Mutating a minibinder against a T9SS sorting domain protein

The target is a T9SS type A sorting domain-containing protein from Hymenobacter cellulosilyticus.

Target sequence: MGRFTLHLADAAPRTGLRLSLLDATGRTVYAQALAPTSTQVPVVVGPQPAGLYLLRLEGPNGFLATQRLVLQ

Starting binder: GKDITIHNPSKGIETEEELKAAIKVLDKLEDQLDNGKGSKELIKEFLKQIYYIYKYFKKKMKKKSSKKLYELKTKYRKVVDKLNQ

Structure prediction before any mutation:
């Protein structure tokens, strides 16, 4: 089980955010529409194989942020 | 830039696990390219993240040799070459 907290920059969009976690084959293994009331968003992902994943945060006006995530 | 960060409270120094995970992904990306599958945009994003892993560990290891780091570099280059064909 993967548990982590997203820390959003103050300038990041607050509406229309969608979080997804992708494996190396492009499969979305977790997705969540976010409605943050704060810059700290706790996330719990169900059991996934250990490995390197891509965390994507998409928003309005072409906003895209990505970061790697290693699950153990 | 840095629009998000991840805080993992279990984070320790897990240098081997990041290198191992990156190598496994490179194998999967190569397989996708060999079979004409996968999204090139997504492959580029994974390659970008793996390059950051490589640069971090290259700097951290300074002049020390690492078999895993050389394996990562070699596989990274191979995938990049296939992507650009």

Every structure and binding outcome here is a computer prediction, not a measurement.

Does mutating the binder's isoleucine 13 to glutamine and valine 25 to alanine give better predicted affinity than the start? Yes, and this becomes the running best. On the first helix, Val25 lies against target Ala24 and Leu52, whereas Ala25 keeps only Leu52. Binder Ala21 now reaches target Val70, and binder Gln32 meets target Thr25, so the smaller residue may let the helix settle. Loop position 13 has no lasting target contact in either form, but we cannot divide the credit.

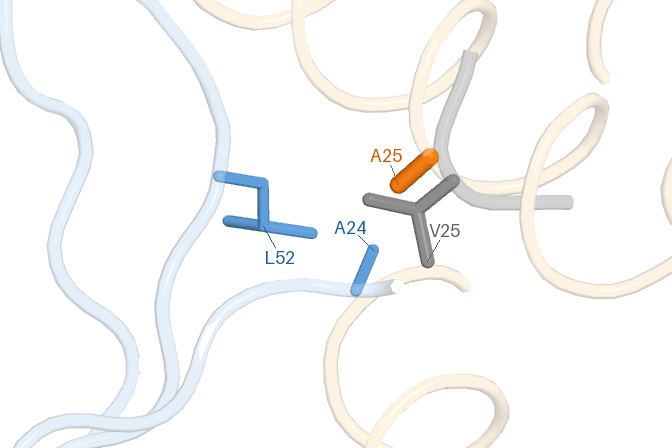
Valine 25 to alanine, with the old side chain gray, the new one orange, and target Ala24 and Leu52 blue. Only one of the repeated predictions is pictured each time, with dashes for its possible hydrogen bonds; the discussion ignores those that don't recur across predictions.

If we change histidine 7 to glutamine, proline 9 to aspartate and phenylalanine 46 to isoleucine, should we expect improvement? No, expect a steep decline. Phe46, on the second helix, covers target Asp23, Ala24, Leu52, Tyr53 and Leu54; isoleucine reaches only Ala24. Binder Gln7 preserves its strand's backbone pairing and loop position 9 stays peripheral, so the missing ring is the likeliest cause.

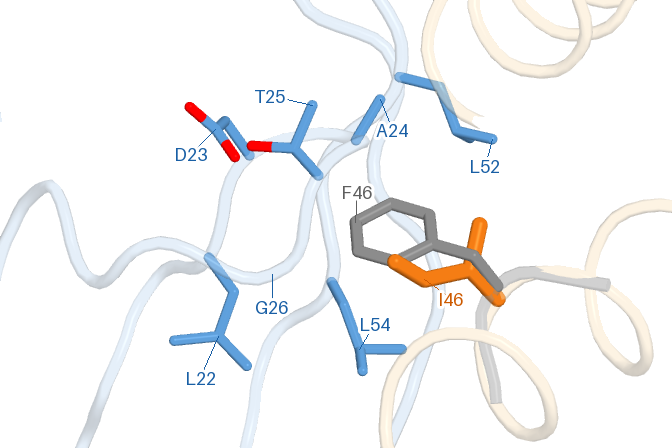
Phenylalanine 46 to isoleucine, near target Asp23, Ala24, Leu52 and Leu54.

How would you classify glutamate 18 to lysine with glutamate 45 to asparagine: enhancing, neutral or detrimental? The prediction is strongly detrimental. Binder Glu18, on the first helix, forms a salt bridge with target Arg68, and Glu45, on the second, hydrogen-bonds to target Thr66. Lysine facing arginine suggests repulsion, though the variant cannot be placed reliably enough to check.

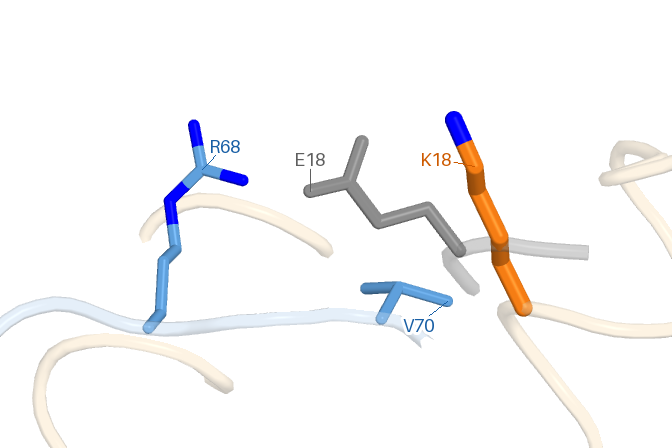
Glutamate 18 to lysine, beside target Arg68 and Val70.

Is glutamate 45 to aspartate with glutamine 49 to arginine a downgrade from the running best? Yes, a large predicted downgrade. Before mutation, binder Glu45 touches target Leu54 and Thr66, and Gln49, a helical turn away, rests on target Leu54 and Arg68. The new arrangement is uncertain, but aspartate may fall short, and arginine would bring positive charge near target Arg68.

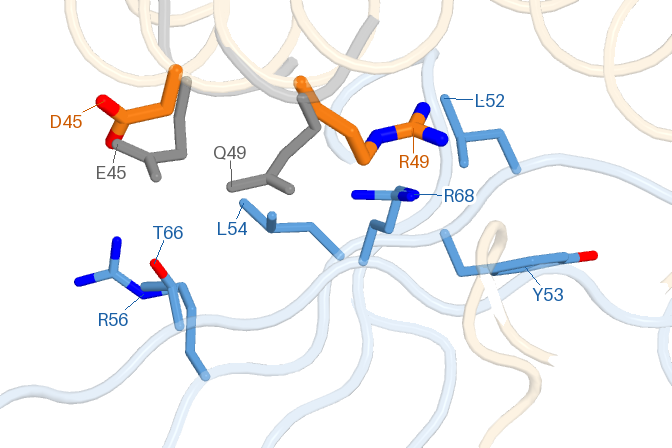
Glutamine 49 to arginine and glutamate 45 to aspartate, overlaid on the earlier pose near target Leu54, Thr66 and Arg68.

Could you say whether isoleucine 4 to leucine with phenylalanine 46 to tryptophan is favourable? Yes, it is predicted to be, and both mutations carry forward. On the binder's strand, Leu4 retains target Leu57, Ala65 and Gln67, adding Leu6 and a backbone hydrogen bond to Gln67. Trp46 covers the same patch as phenylalanine with a broader ring. Binder Asn8 also gains target Phe4, Leu69 and Val70. Either mutation could be responsible.

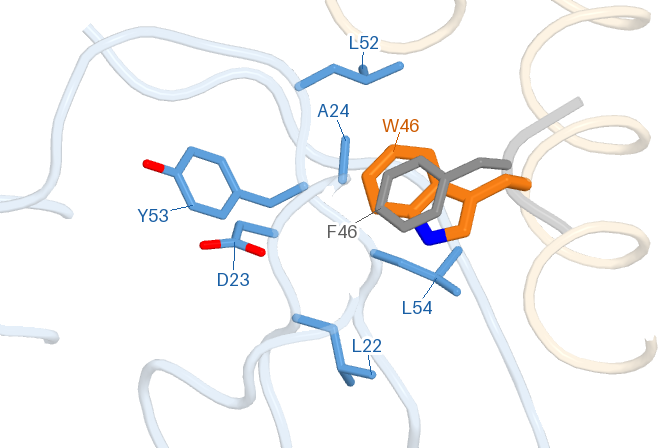
Phenylalanine 46 to tryptophan, with target Asp23, Ala24, Leu52, Tyr53 and Leu54.

Does isoleucine 6 to tryptophan with glutamine 32 to histidine improve computed affinity? No, it is far poorer. The binder's strand residue Ile6 nestles among target Phe4, Leu55, Gln67 and Leu69. Tryptophan reaches instead toward target Leu57 and Ala65, the binder shifts, and its Asp3 loses backbone pairing with target Ala9. The ring seems too bulky for the original site. On the first helix, His32 also lacks glutamine's hydrogen bonds to the backbone of target Ala24 and Thr25.

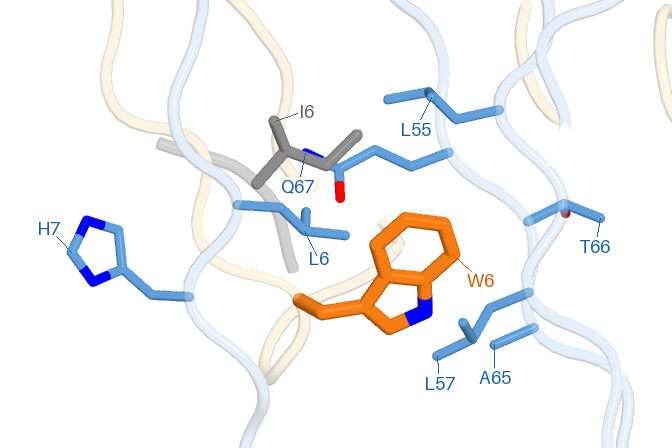
Isoleucine 6 to tryptophan, with the old binder overlaid on the new pose near target Leu55, Leu57, Ala65 and Gln67.

Should we expect a gain from isoleucine 6 to leucine, alanine 22 to leucine and glutamine 49 to lysine? No, expect a sharp decline, with no trustworthy placement of the binder. Leucine changes the branching at position 6 and adds bulk at 22, where the first helix only grazes target Leu52. Lysine replaces an amide that hydrogen-bonds to the backbone of target Arg68. This round cannot separate those possible costs.

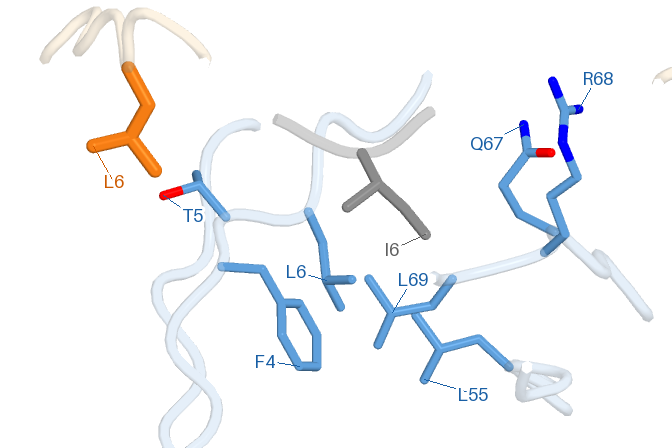
Isoleucine 6 to leucine, overlaid on the earlier pose among target Phe4, Leu55, Gln67 and Leu69.

Are histidine 7 to tyrosine, leucine 42 to tyrosine and glutamine 49 to tyrosine together enhancing, neutral or detrimental? They are modelled as severely detrimental. In the running best, binder His7 meets the target's own His7, Leu42 on the second helix meets target Leu22, and Gln49 meets target Gln67 and Arg68. Larger rings may crowd these sites, but no dependable complex emerges to show it.

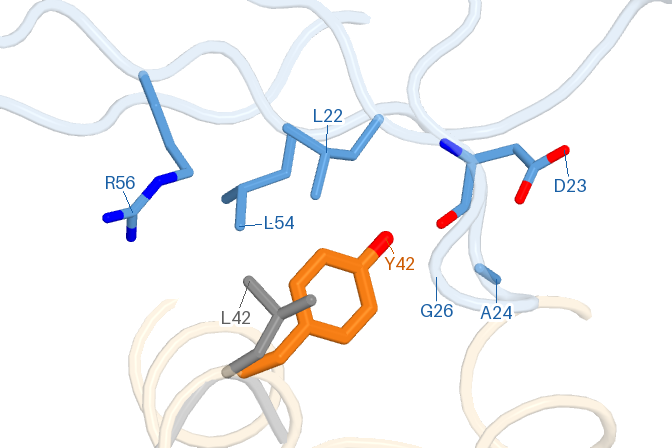
Leucine 42 to tyrosine, overlaid on the earlier pose near target Leu22, Leu54 and Arg56.

Should isoleucine 6 to valine with alanine 22 to leucine count as a downgrade? Yes, a large one is predicted, and again the binder's position is unresolved. Valine keeps isoleucine's branching but loses a carbon, perhaps underfilling the site by target Phe4 and Leu55. Notice, though, that both rounds containing binder Leu22 fare badly, so crowding there is also plausible.

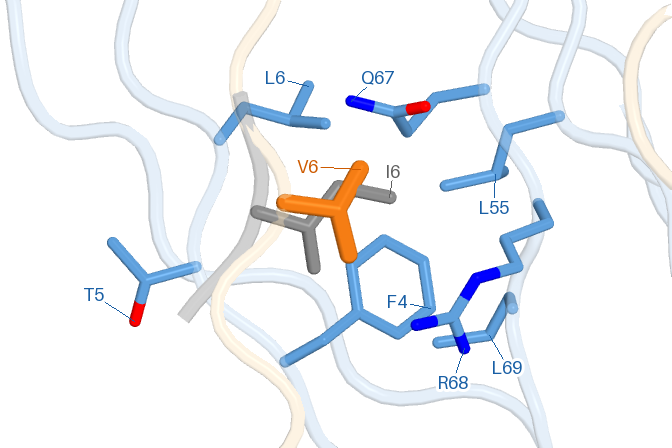
Isoleucine 6 to valine, among target Phe4, Leu55, Gln67 and Leu69.

Would you call glutamate 17 to aspartate with glutamine 49 to arginine favourable? No, the prediction is very unfavourable. On the first helix, the shorter Asp17 loses a hydrogen bond to target Gln72. Binder Arg49 leaves target Arg68 and hydrogen-bonds to Thr66 instead, as might happen if like charges avoid each other. Binder Asn8 also lets go of target Leu69 and Val70. New hydrogen bonds need not repay the ones lost.

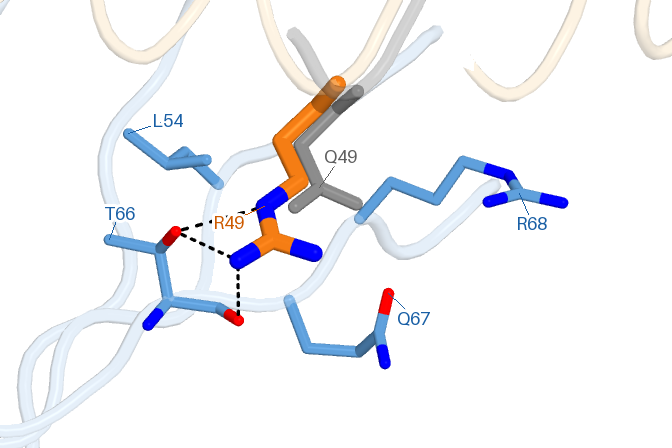
Glutamine 49 to arginine, beside target Thr66, Gln67 and Arg68.

Do leucine 42 to isoleucine, tyrosine 52 to glutamate and leucine 69 to methionine give better predicted affinity? Yes, and all three join the running best. Binder Ile42 keeps target Leu22 and adds Arg56. Binder Glu52, on the second helix, only brushes target Arg68, as tyrosine does, though its negative charge may suit that neighbour. Position 69, on the third helix, makes no consistent target contact before or after. No single contribution is isolated.

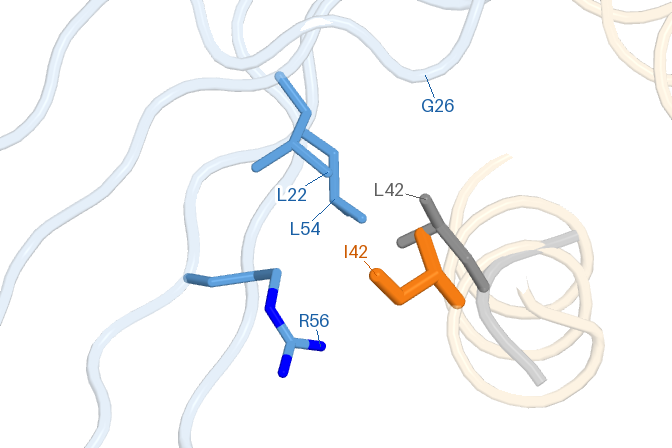
Leucine 42 to isoleucine, with target Leu22 and Arg56.

If we change histidine 7 to asparagine and isoleucine 53 to glutamine, should the binder improve? No, expect a decline. Asn7 holds the backbone pairing with target Thr5 but loses the packing and hydrogen bond with target His7. On the second helix, polar Gln53 keeps target Arg68 but gives up Leu52, which probably prefers a hydrophobic partner. Binder Glu18 loses its salt bridge too.

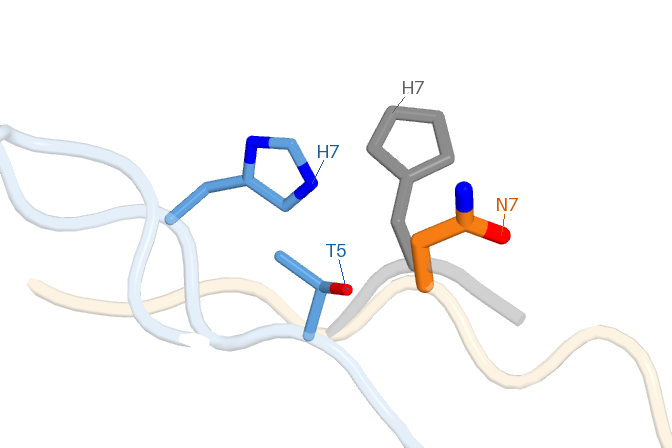
Histidine 7 to asparagine, opposite target Thr5 and His7.

How would you classify threonine 5 to aspartate, histidine 7 to leucine and lysine 11 to glutamine? The computed effect is neutral, so the running best stands. Binder positions 5 and 7 still pair with target His7 and Thr5 through backbone atoms, which may explain the tolerance. Leu7 lies against target Thr5, His7 and Gln40, perhaps offsetting histidine's lost hydrogen bond. Loop position 11 remains at the fringe of target Gln72.

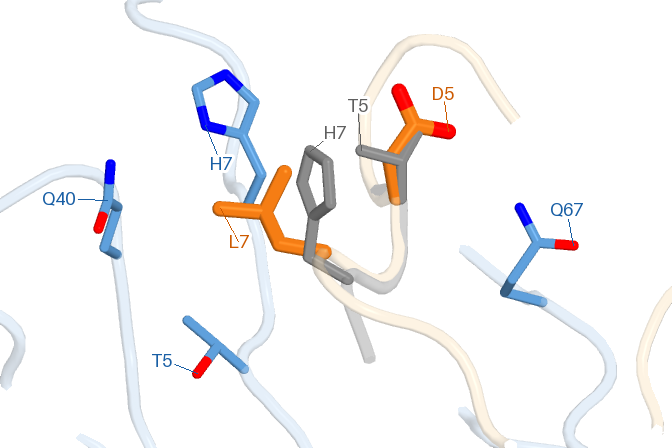
Histidine 7 to leucine and threonine 5 to aspartate, with target Thr5, His7 and Gln40.

Is glycine 1 to histidine with isoleucine 42 to glutamate a step down? Yes, a predicted downgrade. Position 1 has no stable target contact either way. You might expect binder Glu42 to pair with target Arg56, yet it scarcely reaches Arg56 or Leu22, both of which isoleucine lies against. Nonpolar packing appears more useful here than opposite charge.

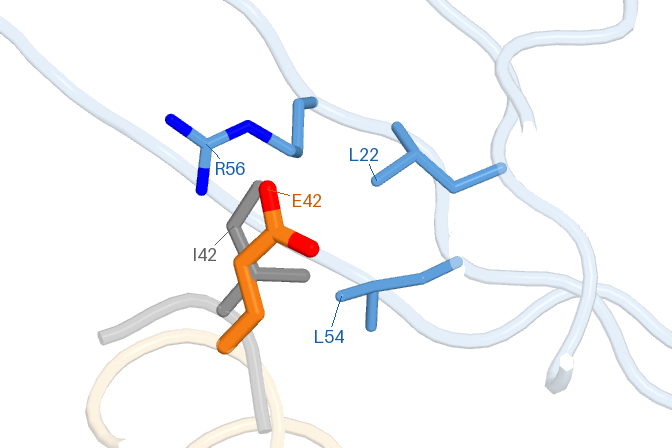
Isoleucine 42 to glutamate, near target Leu22, Leu54 and Arg56.

Could threonine 5 to tyrosine, lysine 11 to phenylalanine and tryptophan 46 to leucine be favourable? No, they are modelled as highly unfavourable. Binder Tyr5 adds contacts with target His7, and Phe11 finds no lasting partner. Leu46 retains only target Ala24 from tryptophan's whole patch, just as isoleucine does from phenylalanine's. That repetition suggests this surface needs a ring's breadth as well as hydrophobicity.

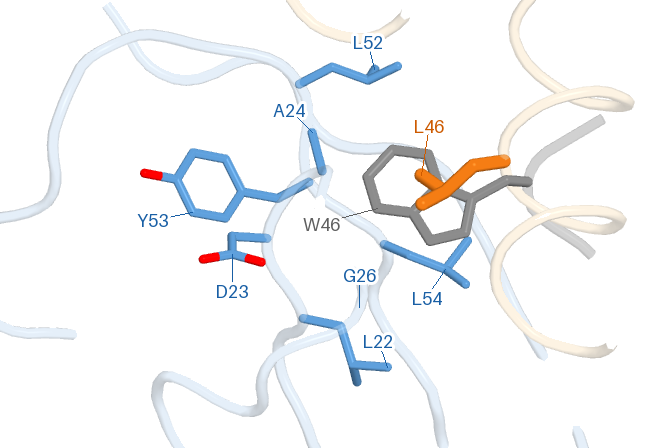
Tryptophan 46 to leucine, with target Asp23, Ala24, Leu52, Tyr53 and Leu54.

Does alanine 22 to valine with glutamate 52 to aspartate raise predicted affinity? No, it is much poorer. Binder positions 22 and 52 still only skim target Leu52 and Arg68, respectively. However, binder Ala21 loses target Leu52, and binder Glu17 loses its bond to target Gln72. Valine may nudge the first helix, consistent with the leucine variants at 22, but the contacts do not fully explain so large a drop.

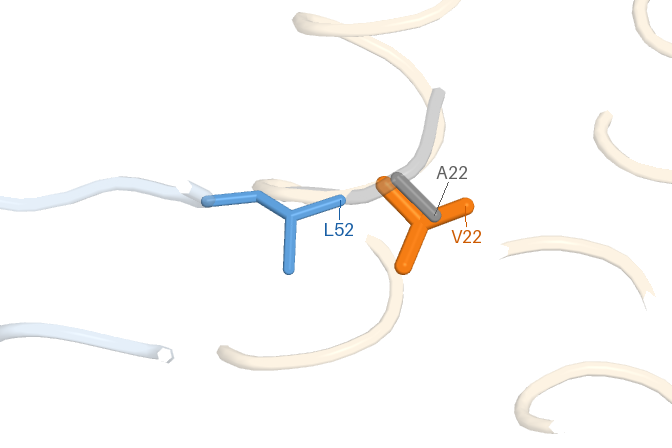
Alanine 22 to valine, beside target Leu52.

The best design overall comes from round eleven and is predicted to bind far better than the start. It carries Leu4, Gln13, Ala25, Ile42, Trp46, Glu52 and Met69.

Final binder: GKDLTIHNPSKGQETEEELKAAIKALDKLEDQLDNGKGSKEIIKEWLKQIYEIYKYFKKKMKKKSSKKMYELKTKYRKVVDKLNQ

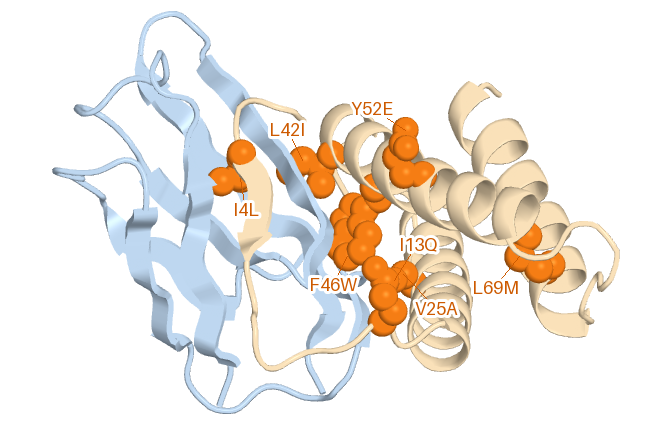
The final complex, with the target pale blue, the binder pale orange and side chains that differ from the start as orange spheres.

So what does this target want? The predictions favour a binder strand whose backbone, at positions 3, 5 and 7, pairs with target Ala9, His7 and Thr5. Medium-sized hydrophobic side chains anchor it: Leu4 by target Leu57 and Ala65, and Ile6 by target Phe4 and Leu55. On the helices, they favour a broad aromatic at 46, aliphatic side chains at 42, 50 and 53, and small alanines at 21, 22 and 25 near target Leu52. Around this core, binder Glu18 and Glu45 pair with target Arg68 and Arg56, binder Glu17 bonds to target Gln72, and the amides of Gln32 and Gln49 bond to target backbone.

Because the mutations come in groups, the cautions are inferences. The predictions argue against removing the ring at 46, enlarging 22, replacing isoleucine at 6, putting polar side chains at 42 or 53, and bringing positive charge toward target Arg68 from binder position 18 or 49.